Mutations in a nanobody modelled against the head closure knob

The target was the head closure knob, with the sequence: MRYDTLISFVKFRRGDYNAETGNYEKASPEKTVTHASVMNAGQETMRLLYGEIRQGALIVQIQGHFEQPFDRIEIAGKPYAVDQRRRLRTKETFIVSEVQ

The starting nanobody, numbered sequentially like the target, was: QVQLVESGGGSVQAGGSLRLSCAASGNTGFVEAYGWFRQAPGKEREGVAALDEDTGSTYYADSVKGRFTVSLDNAKNTVYLQMNSLKPEDTALYYCAAVIILLSDDYLDEKQYGYWGQGTQVTVSA

In silico complex, binder last:
Amino acid sequence: MRYDTLISFVKFRRGDYNAETGNYEKASPEKTVTHASVMNAGQETMRLLYGEIRQGALIVQIQGHFEQPFDRIEIAGKPYAVDQRRRLRTKETFIVSEVQ
Amino acid sequence: QVQLVESGGGSVQAGGSLRLSCAASGNTGFVEAYGWFRQAPGKEREGVAALDEDTGSTYYADSVKGRFTVSLDNAKNTVYLQMNSLKPEDTALYYCAAVIILLSDDYLDEKQYGYWGQGTQVTVSA
Repeated sequence: MRYDTLISFVKFRRGDYNAETGNYEKASPEKTVTHASVMNAGQETMRLLYGEIRQGALIVQIQGHFEQPFDRIEIAGKPYAVDQRRRLRTKETFIVSEVQ
Repeated sequence: QVQLVESGGGSVQAGGSLRLSCAASGNTGFVEAYGWFRQAPGKEREGVAALDEDTGSTYYADSVKGRFTVSLDNAKNTVYLQMNSLKPEDTALYYCAAVIILLSDDYLDEKQYGYWGQGTQVTVSA
């Protein structure tokens, strides 16, 4: 099945200033839920792209394109950094690795 | 995570035609290109034809241009190789292959392809 995984594009936000503490409050990230297809990056693919094996690397594909700014992709509650972004004609592919 | 199963091979006399099919399953939405490769006995495997899934562009080895046509039926996730005007030199085991991340514009370089079928035999008699 294609695009059968829910993912979130996560945009970090700074919270409101709290004058009583002199600090910024913690703000919830802005998340945009999108349907995607997700697969593990194979060892040969990782060697061709990175020159090395990366633990937890995934290939994420969405139909169309994500046009908003974002900082991370979240999949099944885990944060991923985008190592490579490939804009194709009718879809977009992200090669991602788990953030430690 | 992409499975490929070729069919349609067989024996035909020179000048004849065959159509090979490659049924793709699994994570087929990730495939950026499909390729057909062939290996004759005692020879290295060579690229025959390829199709870029995103653009629809097709690529052919010089030895098959004008005789072979690659196409894709997205609804069936099936890649076809129409082989016309077959010659004894076309006798080979034909493989379907797929690549998830295409890194160069050499679509007939087998090193780019990470997923392969088991092959289907084509025999062209004089």

All structures and binding outcomes here were computational predictions, and none was measured experimentally.

The first round combined N27W and F30H in the nanobody's CDR1, and the predicted effect on binding was negative. Neither the variant nor the starting sequence could be placed reliably on the target, so contacts offered no explanation. The starting sequence remained the working design.

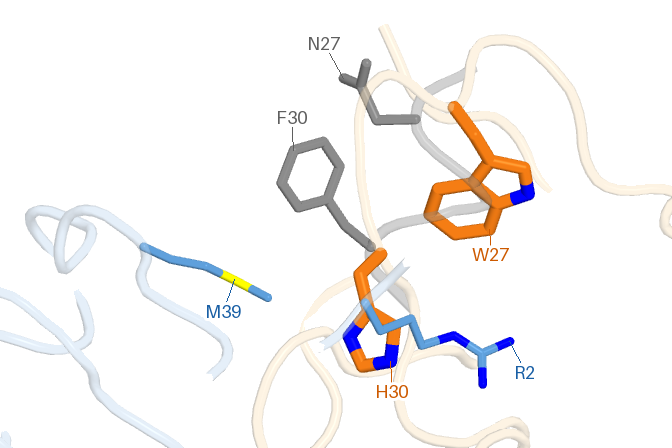
N27W and F30H near target R2 and M39, with the binders superimposed, old side chains gray, new ones orange and target residues blue. These views use one predicted model apiece and draw its polar contacts as dashes; the text follows the consensus of the predictions, so the two can differ.

With D54Y in CDR2, the modelled interaction suffered. An aromatic ring replaced a small acid, but the binding position stayed uncertain, and the mutation was dropped.

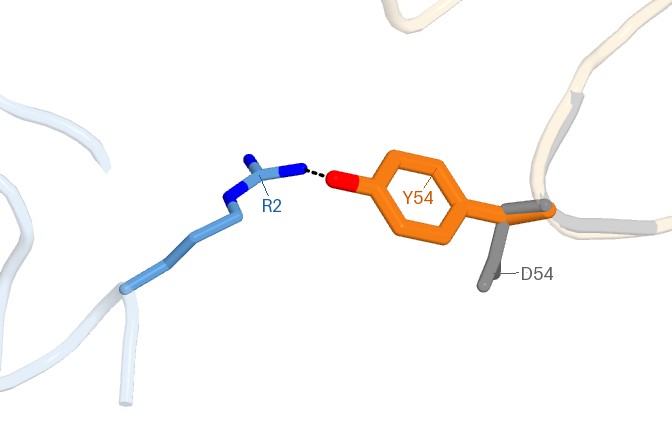
D54Y near target R2, with the binders superimposed.

Under E53T, also in CDR2, predicted binding was essentially unaffected. The threonine made no consistent contact with the target and was not kept.

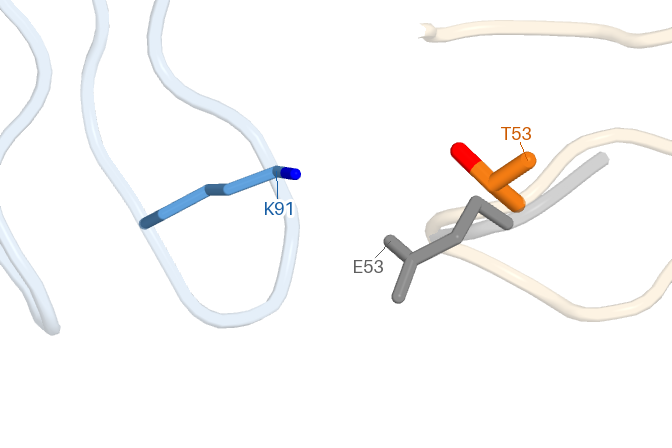
E53T with target K91.

For E32L in CDR1, predicted affinity fell. Exchanging a charge for a hydrophobic side chain left the complex unresolved, and the glutamate stayed.

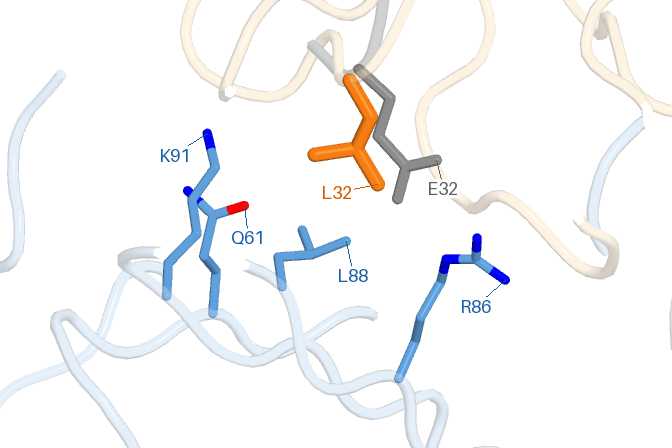
E32L with target Q61, R86, L88 and K91.

The computed effect of T55I in CDR2 was about neutral. The greasier side chain brought no dependable binding position, so the working design was unchanged.

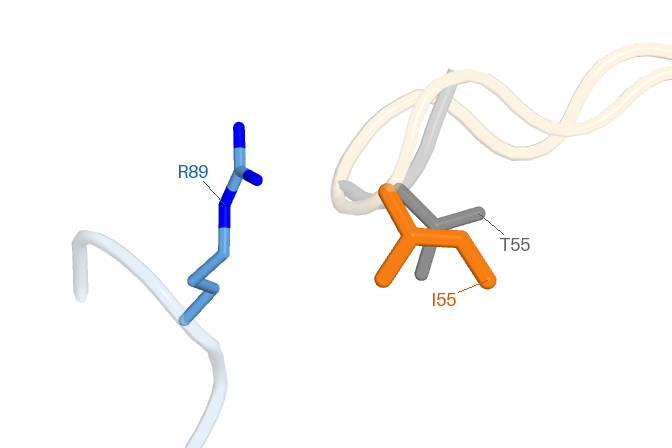
T55I with target R89.

With I101F in CDR3, the predicted interaction benefited. The nanobody now took a defined position, with its phenylalanine against target L49, Q84, R85, R86, T93 and I95. A broad ring probably covered these hydrophobic residues and the aliphatic parts of their polar neighbours better than isoleucine could. This variant became the working design.

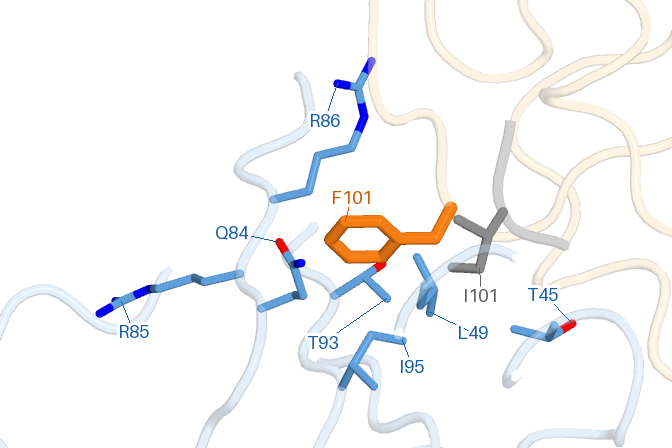
I101F with target T45, L49, Q84, R85, R86, T93 and I95.

Under F30L in CDR1 together with I100A in CDR3, modelled binding was disfavoured. Binder F30 had rested on target M1, S37, V38, M39, I59 and Q61, and binder I100 on M39 and I59. With both shrunk, the placement became unreliable. Lost hydrophobic surface was a plausible cause, though this round could not separate the mutations, and both were discarded.

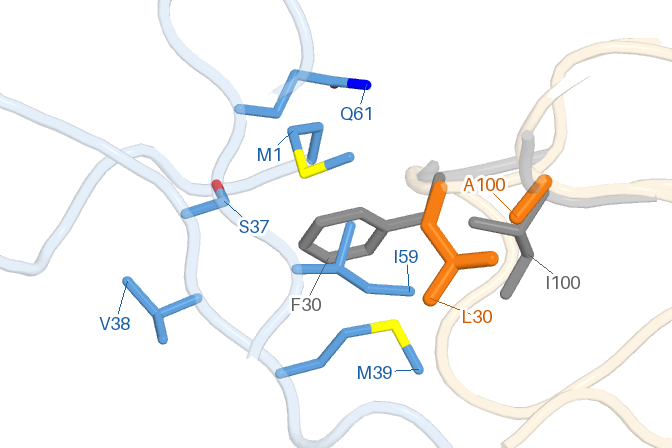
F30L and I100A, overlaid on the earlier complex, with target M1, S37, V38, M39, I59 and Q61.

For D54S, predicted affinity fell sharply. The aspartate had lain against the target loop at L88 and R89, forming hydrogen bonds with R89 that involved both backbones. With serine, no clear arrangement remained. Since tyrosine had also fared poorly, the site appeared to suit a compact carboxylate beside the arginine, and D54 was retained.

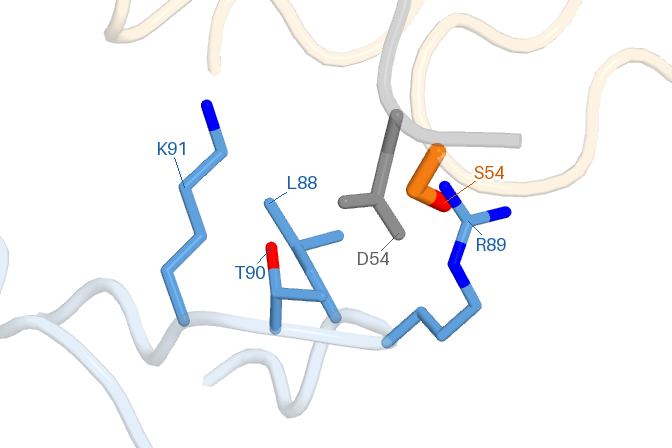
D54S with target L88, R89, T90 and K91.

The predicted effect of F30Y with the CDR3 mutation Y107V was strongly negative. Binder Y107 had made no lasting target contact, whereas F30 lay within the interface, and the variant could not be positioned with confidence. The added hydroxyl may have fitted badly, but Y107 could equally have supported its own loop. Neither mutation was kept.

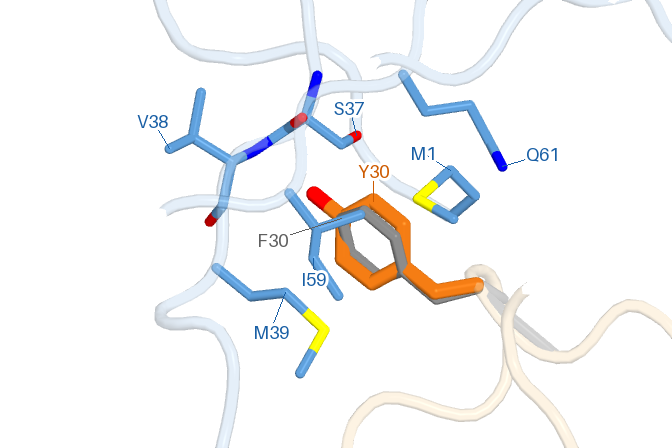
F30Y, overlaid on the earlier complex, with target M1, S37, V38, M39, I59 and Q61.

With G29N in CDR1 and L102P in CDR3, the modelled interaction benefited greatly. The glycine had only grazed target M1, Q61 and K91. The asparagine leaned on R2 and hydrogen-bonded to S37 and Q61, with further backbone hydrogen bonds to Q61 and K91. The proline sat against target R86, which the leucine had merely brushed, while binder F30 lost contact with target M1. New polar bonds and a stiffer CDR3 could both have contributed, and the pair entered the working design together.

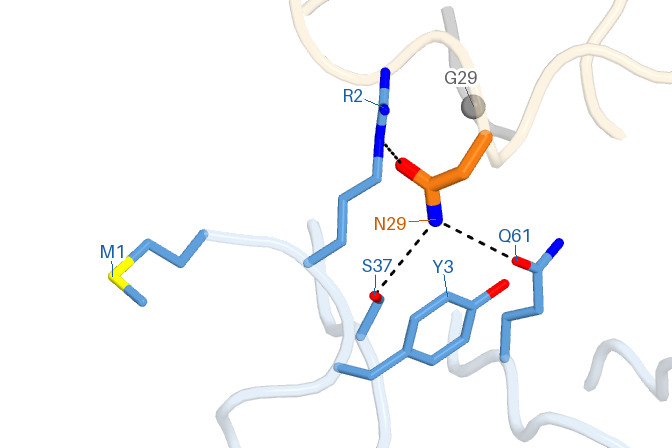
G29N with target M1, R2, Y3, S37 and Q61.

Under E32R, predicted binding was disfavoured. The glutamate had contacted target L88 and formed a salt bridge with R86. The arginine still reached L88 but put a positive charge near R86. Binder P102 traded its packing on R86 for a backbone hydrogen bond, N29 lost a hydrogen bond to target Q61, and F101 left target R85. As leucine had also done worse, the negative charge seemed to matter, and E32 was kept.

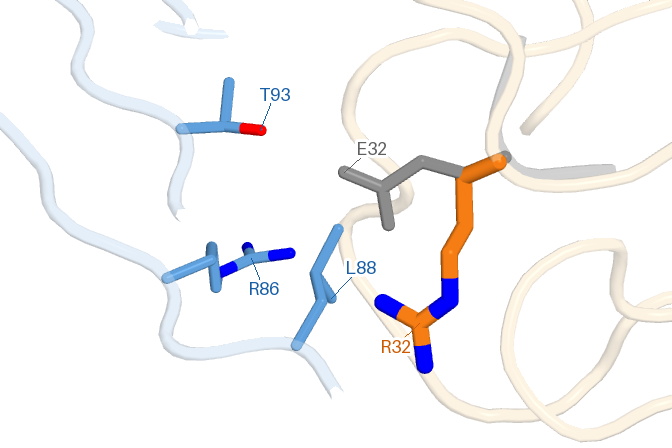
E32R with target R86, L88 and T93.

For I100T, predicted affinity rose. The threonine only skimmed target M39 and I59, where isoleucine had pressed against them, but binder F101 gained contact with target F94. The smaller residue may have let the neighbouring ring settle more fully. The mutation was carried forward.

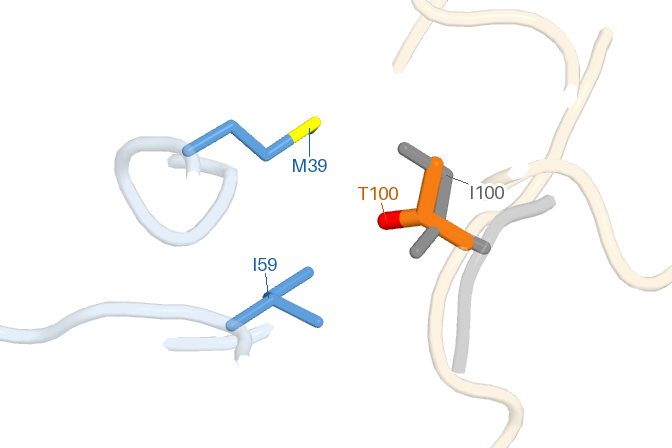
I100T with target M39 and I59.

The computed effect of N27I was strongly negative. The asparagine had rested against target M39, whereas isoleucine found no stable partner, although binder F101 gained target I59. So small a change in contacts did not readily explain the size of the decline. Asparagine may have helped to shape CDR1, and it was retained.

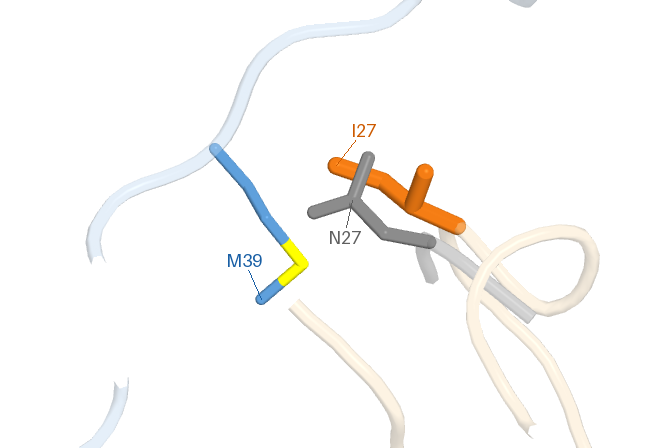
N27I with target M39.

With L103P in CDR3, the predicted interaction suffered badly. The leucine had packed against L48 and L49 on the target helix, while proline made only glancing contact with L48. Binder F101 regained contact with L49 without making up the loss. Proline probably lacked the reach to cover this hydrophobic patch and may also have distorted the loop, so it was rejected.

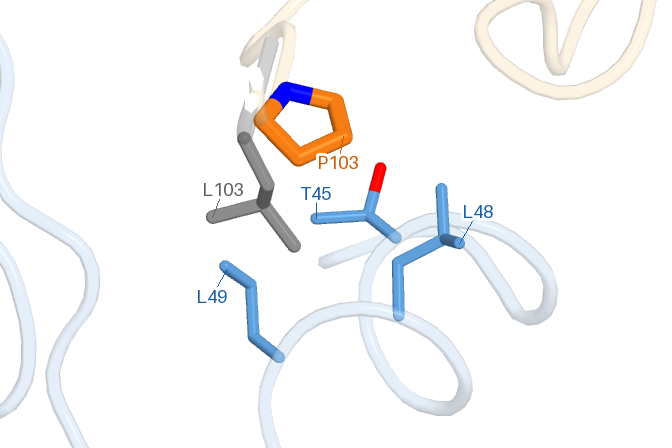
L103P with target T45, L48 and L49.

Under F101Q, modelled binding was strongly disfavoured. The ring had spanned target Q84, R85, R86, T93, F94 and I95, and with glutamine the nanobody no longer had a well-defined position. A flexible amide was presumably a poor substitute for a flat nonpolar surface, and F101 stayed.

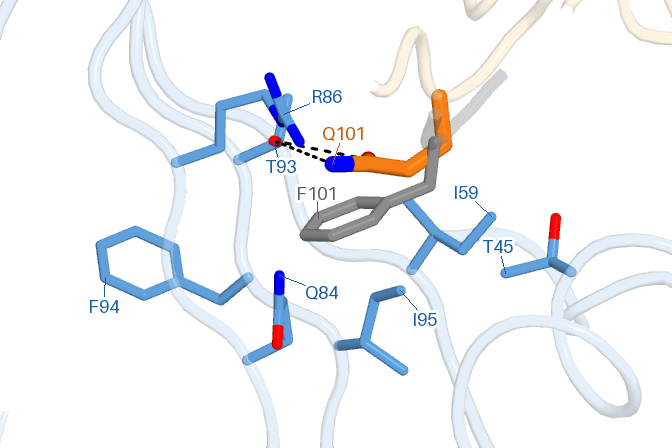
F101Q with target T45, I59, Q84, R86, T93, F94 and I95.

For F101D, predicted affinity fell steeply. The placement again became uncertain, although the nearby target R85 and R86 might have attracted an acid. Together with the isoleucine and glutamine results, this suggested that the site rewarded aromatic bulk more than charge or hydrophobicity alone. The phenylalanine was kept.

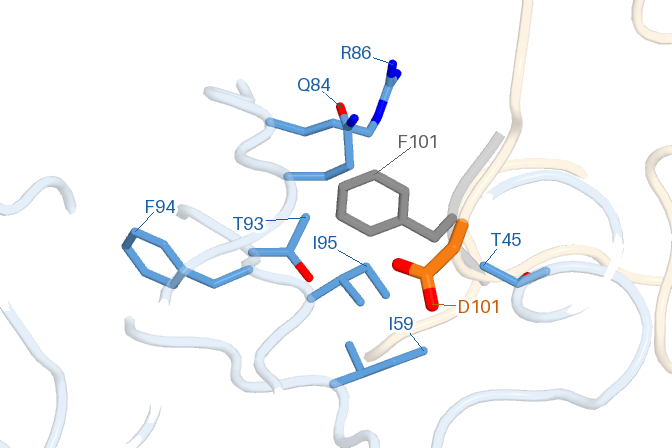
F101D, overlaid on the earlier complex, with target T45, I59, Q84, R86, T93, F94 and I95.

The predicted effect of F30L on its own was strongly negative. The phenylalanine had covered target S37, V38, M39, I59 and Q61, and leucine left no trustworthy arrangement. The ring's breadth appeared to matter on these strands, consistent with the earlier paired mutations at this position. The working design was unchanged.

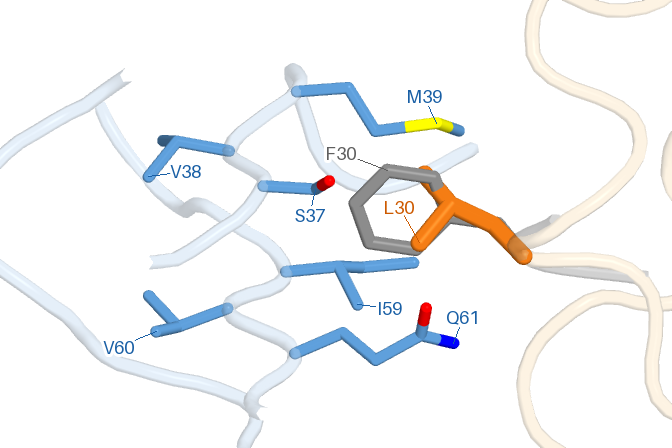
F30L, overlaid on the earlier complex, with target S37, V38, M39, I59, V60 and Q61.

With Q112W in CDR3, the modelled interaction suffered. Tryptophan lay against target L48, which glutamine had scarcely reached, and binder T100 moved into firmer contact with target M39. These added contacts did not account for the result, and the mutation was dropped.

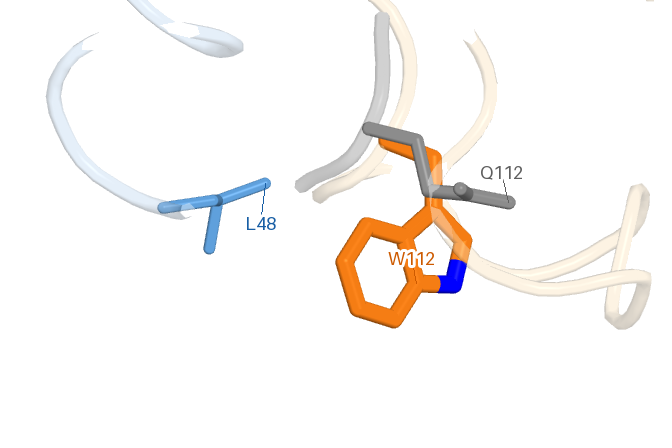
Q112W with target L48.

Under N29V, predicted binding was disfavoured. Valine preserved the contact with target R2 and the backbone hydrogen bonds to Q61 and K91, but lost the side-chain bonds to S37 and Q61. This suggested that the amide itself contributed, and N29 was retained.

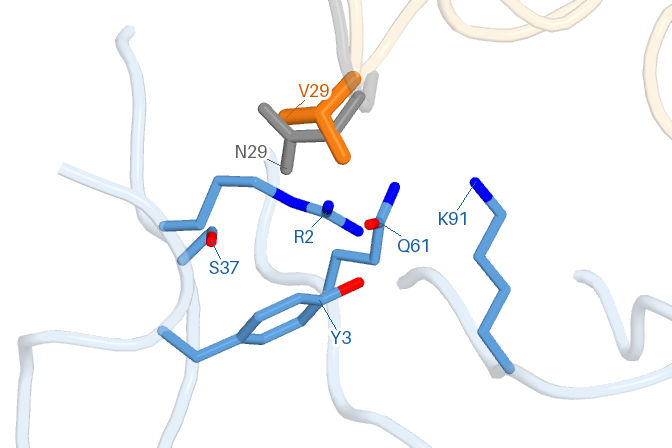
N29V with target R2, Y3, S37, Q61 and K91.

The best design overall carried G29N, I100T, I101F and L102P. It was predicted to bind far better than the starting nanobody, with a confidently modelled interface, and its sequence was: QVQLVESGGGSVQAGGSLRLSCAASGNTNFVEAYGWFRQAPGKEREGVAALDEDTGSTYYADSVKGRFTVSLDNAKNTVYLQMNSLKPEDTALYYCAAVTFPLSDDYLDEKQYGYWGQGTQVTVSA

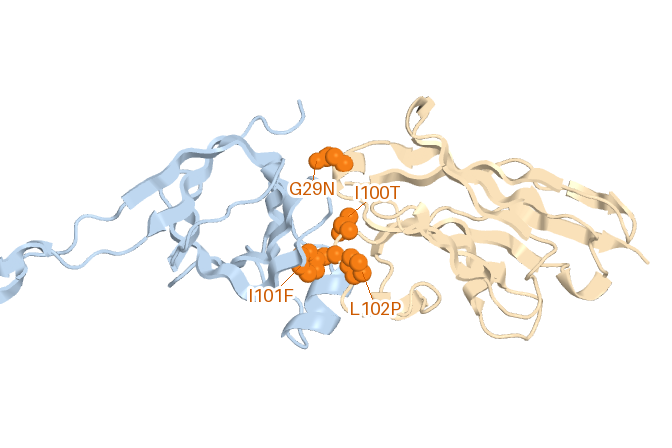
The whole final complex, with the target pale blue, the binder pale orange and side chains that differ from the start as orange spheres.

Against this target, the predictions favoured two phenylalanines on the strands: binder F30 over target S37 to M39, I59 and Q61, and binder F101 over target Q84 to R86 and T93 to I95. They also favoured leucine at binder position 103 against the helical L48 and L49, and asparagine at 29 to hydrogen-bond with target S37 and Q61. Acids were preferred at binder positions 32 and 54, facing target R86 and R89 respectively. Asparagine at 27 and threonine at 100 suited the area around target M39, while proline at 102 fitted against R86, though it was never tested alone. The predictions argued against replacing either ring with an aliphatic or polar residue, removing either acid, putting a positive charge beside target R86, or placing proline at binder position 103. Hydrophobic substitutions at binder positions 27, 29 and 112 were also disfavoured, even where they added contact.